This site on NAD kinase (NadK) from Syntrophomonas wolfei posed a problem of mixed chemistry. Its exposed strands placed leucine and methionine beside polar and charged side chains, so a binder had to cover greasy patches while satisfying hydrogen bonds and accommodating both signs of charge.

Target sequence: MKIILVNNRFKENTEKKAQEIAGQLSALNVEVIIDNGLDEPYAGTVDFIMVLGGDGTMLRAARRYGQRAIPVLGVNMGTVGFLSNIEINELAEYLPLILREEYSLEARMMLEVAVFQQQSLLTRVFCLNELLLRSNSPRMLSFALEISGQKLEPYRGDGLIVSTTTGSTAYSLSAGGPIADPQLDAFIVTPVASHIINKRPLVVSPEREISLHLLEEREAIIGIDGQIKMDFGAENRVLIKRAPHPLLMVNLKAKPFFTSIDRSLQRQ

Starting antibody Fv: VH: QVQLQQWGAGLLKPSETLSLTCAVYGGSFSGYYWSWIRQPPGKGLEWIGEIYHSGSTNYNPSLKSRVTISVETSKNQFSLKLSSVTAADTAVYYCAREGFLEFSPYGMDVWGRGTLVTVSS VL: DIEMTQSPDSLAVSLGERATINCRSSQSVLYSSNNKNYLAWYQQNPGQPPKLLIYWASTRESGVPDRFSGSGSGTDFTLTISSLQAEDVAVYYCQQYYSTPRTFGQGTKVEIK

The two are predicted to dock like this:
């Protein structure tokens, strides 16, 4: 059995704990690959991914490995967010179940984000929470939104968020979008400080294609999961679709989403 | 190993339609752009166009009015049609895959062996 | 269209000596957000399809000998063959894939002196 162990190298307690867990797994004849975020993603075949840390570490793991259809377990090492399943002190209890593959999987929709120079693909990335288009200057953006070829009236404001249902409790919420059940597949399209009065958040079928481009020369940024930034100009276009594969989240311990909403959001 | 095999008629008269097919073996068809490139005898390379597995196309503007690239995803094939050919269209025609790594394209990493198409005068 | 200009059109190099080919694009092919140059080099032997040598300006394709290296950024690029071998006699092309249409340099023929 081969496992990727994902941590954040810049958090000393997670690095030490990752080495301890790797040693324990190696003693059980489990091959362990450590991904601390500094090297390229491991390219070989693996059976399981264990994420040590909070939601931010999970977001990076999802972007790196989410399209491989590999089970991903979130292990909390601090304040519980939305994406961890068990606590670090419970890992020894659940480890036998992990090794026997005795767990359920919850699918979480991801976005496929493709950025173009005119019509030429520059990059294609995946994200779990959201894409943010925003101004990189004091000036407002003027931009076009198309949904499956249907051109909406132009947007004018600070930007736009295209979120998954998992991302509905992240930046989209702060910008006025709804909380969505993460078991639903949908896009949530939330304007950021819109100058146009009638621009409301939209909930859109996951089968749609969403396209964005600027209508004027402006300095803009595409943000991915709040962790990756890409320059975005008048010659660029971004296309957003449901990713081919969802993130497969391991469920060992029941975590009721609705009864925990208020507590989890207060910790943001 | 990904391999491309291409076929089609090699001798045409002026005004006919060039038609070539490329089949993909030993790898995924999905997730890649597939290109046609031509090379007149003794001359350089000219990109004709590309198609994504979903059917989305980009064409060289110099040829756009005469070119159609299409996919048959169930067969892992894509094809080129070039209408109203002239002697200037005499060339070796290649199919190729645009490679993709680290979330970015990286050039054409797999090529077919080429098909010489001659347009008689 | 981004025009790609190679120099020289041909060059003759003694076995074991260095060969240098230059390529200039009319516009930058660097995507600053990922710091990658969307520039490739191909080798074409007579009667054969082109073969990818270098991508992202400086990364060698798998199976390409260490004597091939690429350098440059933005608009100016160089392919270097550090010690020419007999099998390196070919035509070499640079190609940009930053925008459409994809465009190739006119080619550089490398011969043994």
């Amino acid at each position: 059995m081969k496992i990727i162990l994902v941590n954040n190298r810049f958090k000393e307690n997670t690095e030490k704990k990752a080495q301890e867990i790797a040693g324990q797994l190696s003693a059980l004849n489990v091959e362990v690959i450590i991904d601390n975020g500094l090297d390229e993603p491991y390219a070989g075949t693996v059976d399981f991914i264990m994420v040590l840390g909070g939601d931010g570490t999970m977001l990076r793991a999802a972007r790196r490995y989410g399209q491989r259809a590999i089970p991903v377990l979130g292990v909390n090492m601090g304040t519980v967010g939305f994406l961890s399943n068990i606590e670090i002190n419970e890992l020894a209890e659940y480890l036998p179940l992990i090794l026997r593959e005795e767990y359920s999987l919850e699918a979480r929709m991801m976005l496929e984000v493709a950025v173009f120079q005119q019509q030429s693909l520059l990059t294609r990335v995946f994200c779990l929470n959201e894409l943010l288009l925003r101004s990189n200057s004091p000036r407002m953006l003027s931009f076009a939104l198309e949904i499956s070829g249907q051109k909406l009236e132009p947007y004018r404001g600070d930007g736009l968020i295209v979120s998954t249902t998992t991302g509905s409790t992240a930046y989209s919420l702060s910008a006025g979008g709804p909380i969505a059940d993460p078991q639903l597949d949908a896009f949530i399209v939330t304007p950021v400080a819109s100058h146009i009065i009638n621009k409301r958040p939209l909930v859109v079928s996951p089968e749609r294609e969403i396209s964005l481009h600027l209508l004027e020369e402006r300095e803009a940024i595409i943000g991915i999961d709040g962790q990756i930034k890409m320059d975005f100009g008048a010659e660029n276009r971004v296309l957003i679709k449901r990713a081919p594969h969802p993130l497969l989240m391991v469920n060992l311990k029941a975590k009721p989403f609705f009864t925990s909403i208020d507590r989890s959001l207060q910790r943001q | 190993q990904v391999q491309l095999q291409q076929w089609g008629a090699g001798l045409l008269k002026p005004s006919e339609t060039l038609s070539l097919t490329c089949a993909v073996y030993g790898g995924s068809f999905s997730g890649y752009y597939w290109s046609w490139i031509r090379q007149p005898p003794g001359k350089g390379l000219e990109w004709i166009g590309e198609i994504y597995h979903s059917g989305s196309t980009n064409y060289n503007p110099s040829l756009k009015s005469r070119v159609t690239i299409s996919v048959e995803t169930s067969k892992n094939q894509f094809s080129l049609k070039l209408s109203s050919v002239t002697a200037a269209d005499t060339a070796v025609y290649y199919c190729a895959r645009e490679g993709f790594l680290e979330f970015s394209p990286y050039g054409m990493d797999v090529w077919g062996r080429g098909t010489l198409v001659t347009v008689s005068s | 269209d981004i025009e790609m200009t190679q120099s020289p059109d041909s060059l003759a190099v003694s076995l074991g000596e260095r060969a240098t080919i230059n390529c200039r694009s009319s516009q930058s092919v660097l995507y600053s957000s990922n710091n990658k140059n969307y520039l490739a080099w191909y080798q074409q032997n007579p009667g054969q399809p082109p073969k990818l040598l270098i991508y992202w300006a400086s990364t060698r394709e798998s199976g390409v000998p260490d004597r091939f290296s690429g350098s440059g950024s933005g608009t100016d690029f160089t392919l270097t063959i550090s010690s020419l071998q007999a099998e390196d006699v070919a035509v070499y092309y640079c190609q940009q894939y930053y925008s459409t249409p994809r465009t190739f340099g006119q080619g550089t023929k490398v011969e043994i002196k």

All structures and mutation effects were inferred by computation rather than measured. Antibody residues are marked HC (heavy chain) or LC (light chain), unmarked residues are the target's, and numbering is sequential along each chain.

Initially, HC Tyr33 and HC Phe100 lay against Leu121, LC tyrosines surrounded Leu122, and the third LC loop hydrogen-bonded to Ser120. This design was the first reference, meaning the best so far, from which each candidate was made and against which it was judged.

## Candidate 1

When HC E102T and HC F103W were introduced, the predicted verdict was impaired binding. HC Thr102 removed a negative charge near Glu40. HC Trp103 kept the backbone hydrogen bonds to Thr123 and Arg124 and the contact with Val125, but traded packing against Arg124 for Ile228. These contacts did not readily explain the decline.

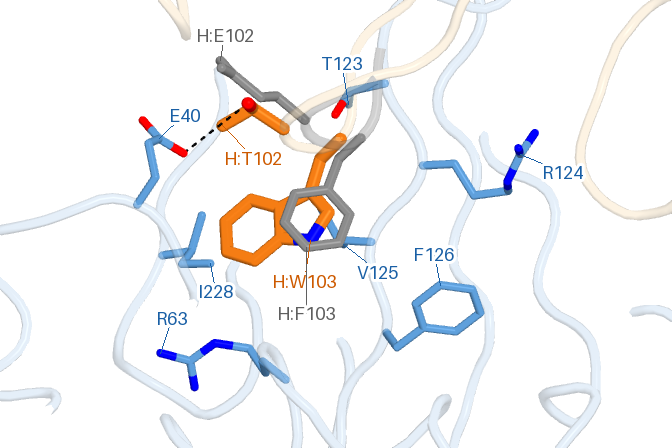
HC E102T and HC F103W near Glu40, Arg124, Val125 and Ile228, with old side chains gray, new ones orange and target residues blue. In every panel, a dashed line is a polar contact in that particular model; some don't hold up in repeat predictions, and the text doesn't count them.

## Candidate 2

I'd call HC E50Y, HC F103W and LC R102Y a heavy loser for predicted binding. LC Tyr102 lost the arginine's hydrogen bond to Ser120, and LC Tyr98 lost its bond to Gln117. HC position 50, previously out of contact, only grazed the target, while HC Trp103 again reached Ile228. New bonds from the second HC loop to Glu112 and Lys241 apparently could not compensate.

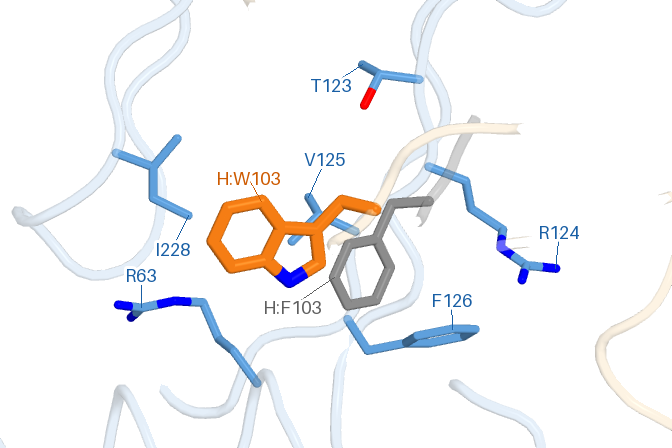
HC F103W with Thr123, Arg124, Val125 and Ile228.

## Candidate 3

With HC E50S, HC F103W and LC R102W, the modelled interface was likely slightly worse than the reference's. LC Trp102 preserved the Ser120 hydrogen bond, HC Ser50 stayed out of contact, and HC Trp103 added Phe126 to the original packing. Keeping that bond may have softened the loss relative to candidate 2, although HC position 50 also differed.

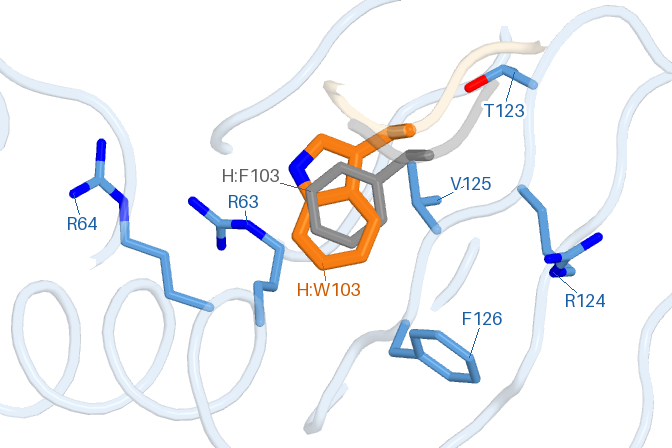
HC F103W with Arg124, Val125 and Phe126.

## Candidate 4

The binder bearing HC S56D, HC F103W and LC N34F was predicted to stick better than the reference. Where LC Asn34 had only brushed Leu122, the phenyl ring rested against Thr123 and Met230, plausibly burying more nonpolar surface. HC Trp103 met Val125 and Ile228, HC position 56 remained without a stable contact, and LC Tyr97 lost its backbone bond to Ser120. No mutation could be credited alone, and all three entered the new reference.

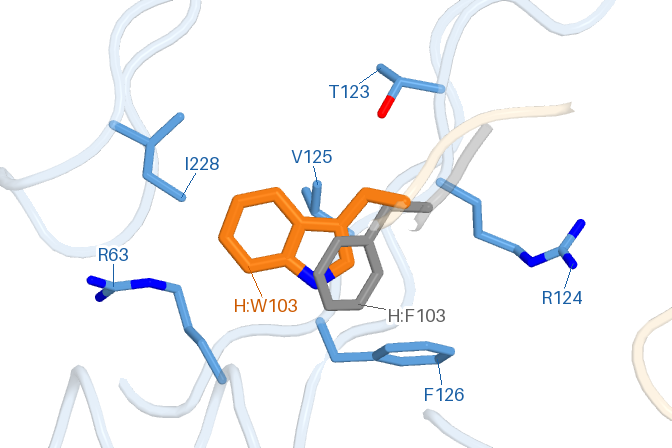
HC F103W with Arg63, Val125 and Ile228.

## Candidate 5

Once HC D56S, HC P105V and LC F34N were made, the computed verdict was severe impairment. No reliable binding pose emerged, so new contacts could not be read. Besides reversing two retained mutations, this candidate replaced a proline that had skimmed Leu121 and Leu122. Its constrained backbone may have helped shape the third HC loop.

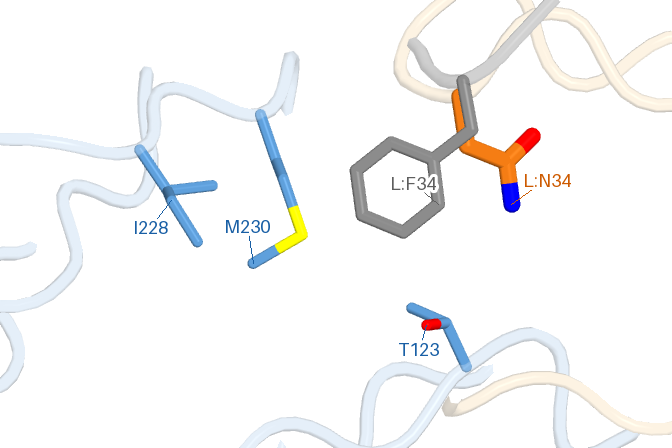
LC F34N with Thr123, Ile228 and Met230.

## Candidate 6

I'd rate HC S54Y, HC D56S and LC F34N a loser for expected binding. LC Asn34 gave up the ring's packing against Thr123 and Met230, HC Trp103 shifted from Ile228 to Arg124, and HC Tyr54 lost the serine's faint contact with Lys241. HC position 56 still had no partner. A hydrogen bond gained between LC Ser32 and Asp231 seemed insufficient to offset the losses.

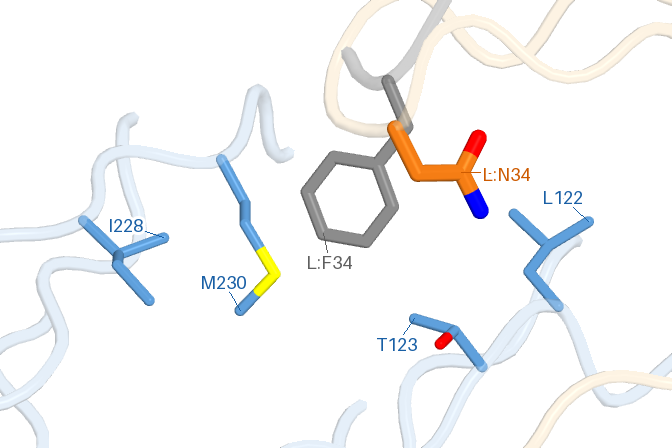
LC F34N with Leu122, Thr123, Ile228 and Met230.

## Candidate 7

For HC G31S, HC D56S and LC F34N, the predicted interface was probably poorer than the reference's. HC Ser31 lost the glycine's backbone hydrogen bond to Arg124, perhaps because serine permits fewer backbone shapes. The LC ring's packing disappeared again, and HC Trp103 exchanged Ile228 for Phe126. Any of these, or an indirect effect of removing HC Asp56, could have contributed.

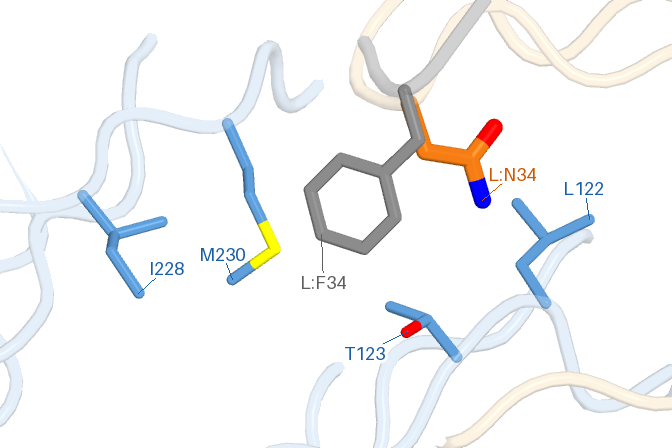
LC F34N beside Leu122, Thr123 and Met230.

## Candidate 8

Carrying HC S54E, HC E102H and LC S99T, the antibody was modelled to hold the target better than the reference. HC Glu54 turned a marginal contact with Lys241 into a salt bridge, despite lying near Glu209. HC His102 settled against Glu40, where glutamate had placed a like charge, while LC position 99 remained peripheral. Better charge matching was the likely explanation, and all three mutations were carried forward.

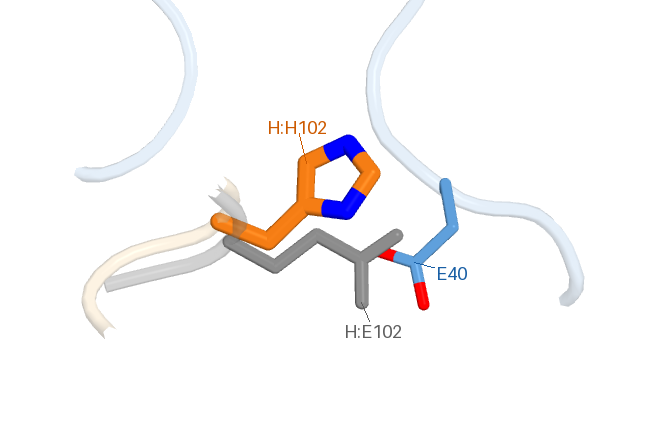
HC E102H beside Glu40.

## Candidate 9

With LC S32R and LC T100L introduced, the prediction was a slight improvement in binding. The larger LC Leu100 extended the threonine's packing from Ser120 to Gln119 as well, possibly outweighing the loss of HC Asn58's bond to the Gln119 backbone. LC Arg32 formed no salt bridge with Asp231 and lost even the serine's light contact. Both mutations joined the reference.

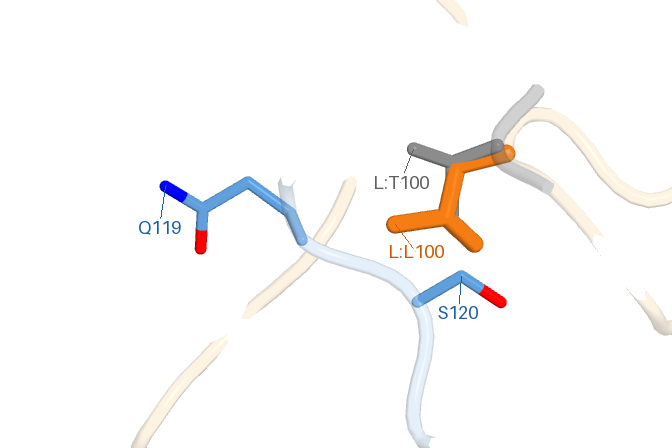
LC T100L beside Gln119 and Ser120.

## Candidate 10

I'd call HC S104T neutral for predicted binding. Serine had grazed Leu122, and threonine merely grazed Thr123 too, so its extra methyl apparently buried little. Elsewhere, a bond to Arg124 appeared, one to Gln117 vanished, and HC Glu54 approached Glu209. The reference stood.

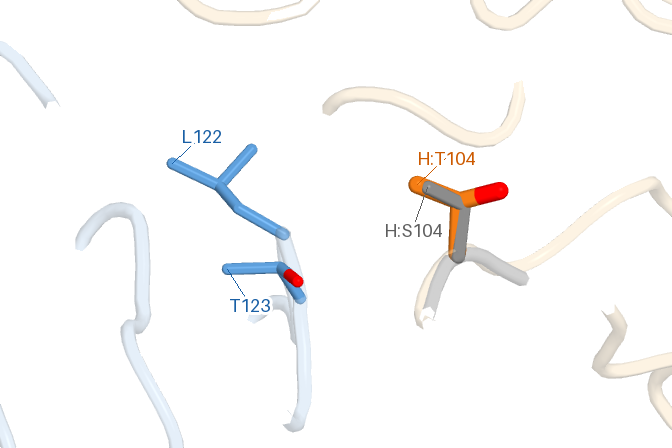
HC S104T beside Leu122 and Thr123.

## Candidate 11

The computed interface for HC F100L, HC H102Q and HC S104T was likely on a par with the reference's. HC Leu100 surrendered most of the ring's contact with Leu121 and Arg124, while HC Gln102 hydrogen-bonded to Glu40 as histidine had. HC Thr104 gained a bond to Thr123 as HC Trp103 lost one, and nearby packing shifted. Gains and losses may have cancelled, and nothing was retained.

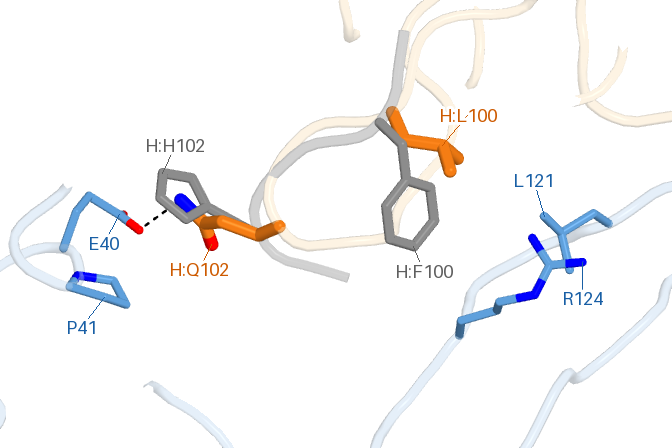
HC H102Q and HC F100L with Glu40, Pro41, Leu121 and Arg124.

## Candidate 12

The binder with HC F100L, HC H102Q and LC F34Y was expected to stick about as well as the reference. Leucine again loosened the packing, and glutamine again engaged Glu40. LC Tyr34 kept Thr123 and Met230, lost Ile228 and added a hydrogen bond to Thr123, perhaps balancing HC Tyr52's lost bond to Arg124. The reference was unchanged.

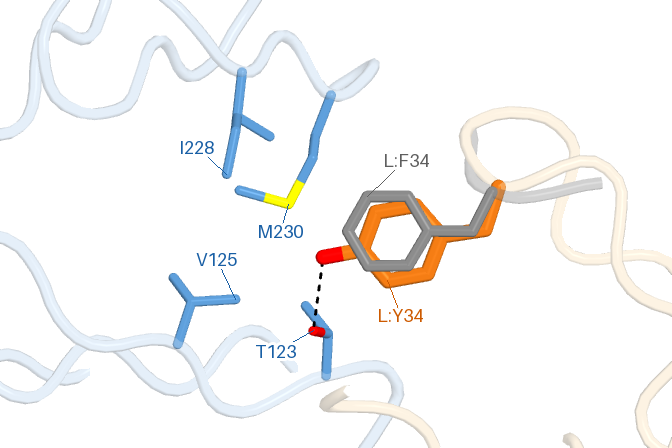
LC F34Y with Thr123, Val125, Ile228 and Met230.

## Candidate 13

When HC S104T and LC F34Y were combined, the modelled verdict was essentially no change in binding. LC Tyr34 again exchanged Ile228 packing for a Thr123 hydrogen bond, and HC Thr104 stayed marginal. Either aromatic ring seemed acceptable on this partly polar patch, and neither mutation was adopted.

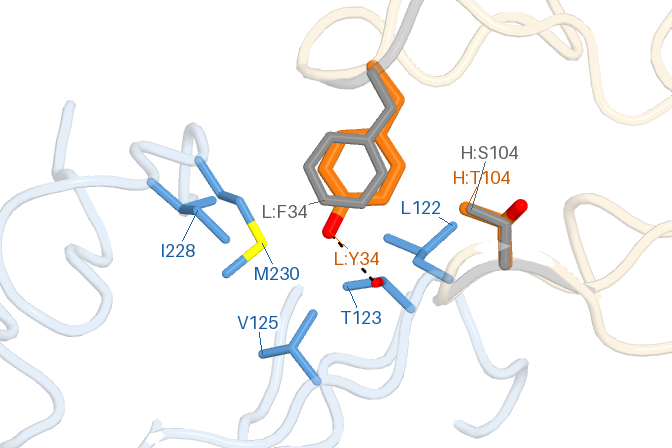
LC F34Y and HC S104T with Leu122, Thr123, Ile228 and Met230.

## Candidate 14

I'd judge LC F34S with LC T99Q about neutral for predicted binding. LC Ser34 lost all the ring's packing, and hydrogen bonds to Glu40 and Gln117 disappeared elsewhere. LC Gln99 added only a glancing contact with Gln118, and HC Trp103 reached Pro41. The contacts did not explain this tolerance, which argued against the ring being essential. The reference was kept.

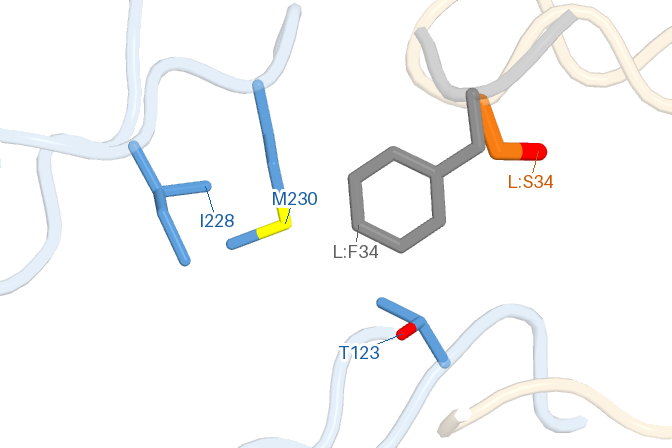
LC F34S with Thr123, Ile228 and Met230.

## The resulting design

Candidate 9 was best overall, with predicted binding far better than the start. It carried HC S54E, S56D, E102H and F103W, and LC S32R, N34F, S99T and T100L.

Final sequence: VH: QVQLQQWGAGLLKPSETLSLTCAVYGGSFSGYYWSWIRQPPGKGLEWIGEIYHEGDTNYNPSLKSRVTISVETSKNQFSLKLSSVTAADTAVYYCAREGFLHWSPYGMDVWGRGTLVTVSS VL: DIEMTQSPDSLAVSLGERATINCRSSQSVLYRSFNKNYLAWYQQNPGQPPKLLIYWASTRESGVPDRFSGSGSGTDFTLTISSLQAEDVAVYYCQQYYTLPRTFGQGTKVEIK

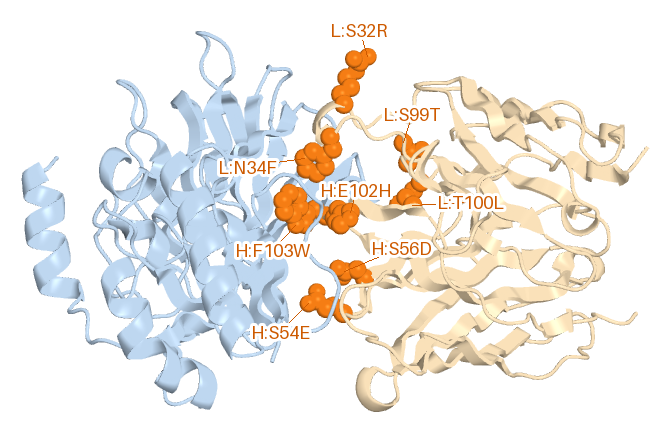
The final complex, with the target pale blue, the antibody pale orange and side chains differing from the start as orange spheres.

The predictions favored aromatic cover over the central strand: HC Tyr33 and HC Phe100 on Leu121, and LC Tyr31, LC Tyr38 and LC Tyr98 on Leu122, although leucine was tolerated at HC position 100. HC Trp103 and LC Phe34 extended that cover across Val125, Ile228 and Met230. Neither was tested alone; the tryptophan also appeared in losing candidates, and LC position 34 accepted tyrosine or serine in later combinations.

Around this core, they favored an acid at HC position 54 facing Lys241, a neutral hydrogen-bonding side chain long enough to reach Glu40 at HC position 102, leucine at LC position 100, and a donor to Ser120 at LC position 102. They disfavored combinations that put tyrosine at LC position 102, or that reverted HC Asp56 and LC Phe34 together, especially when HC Pro105 was also replaced.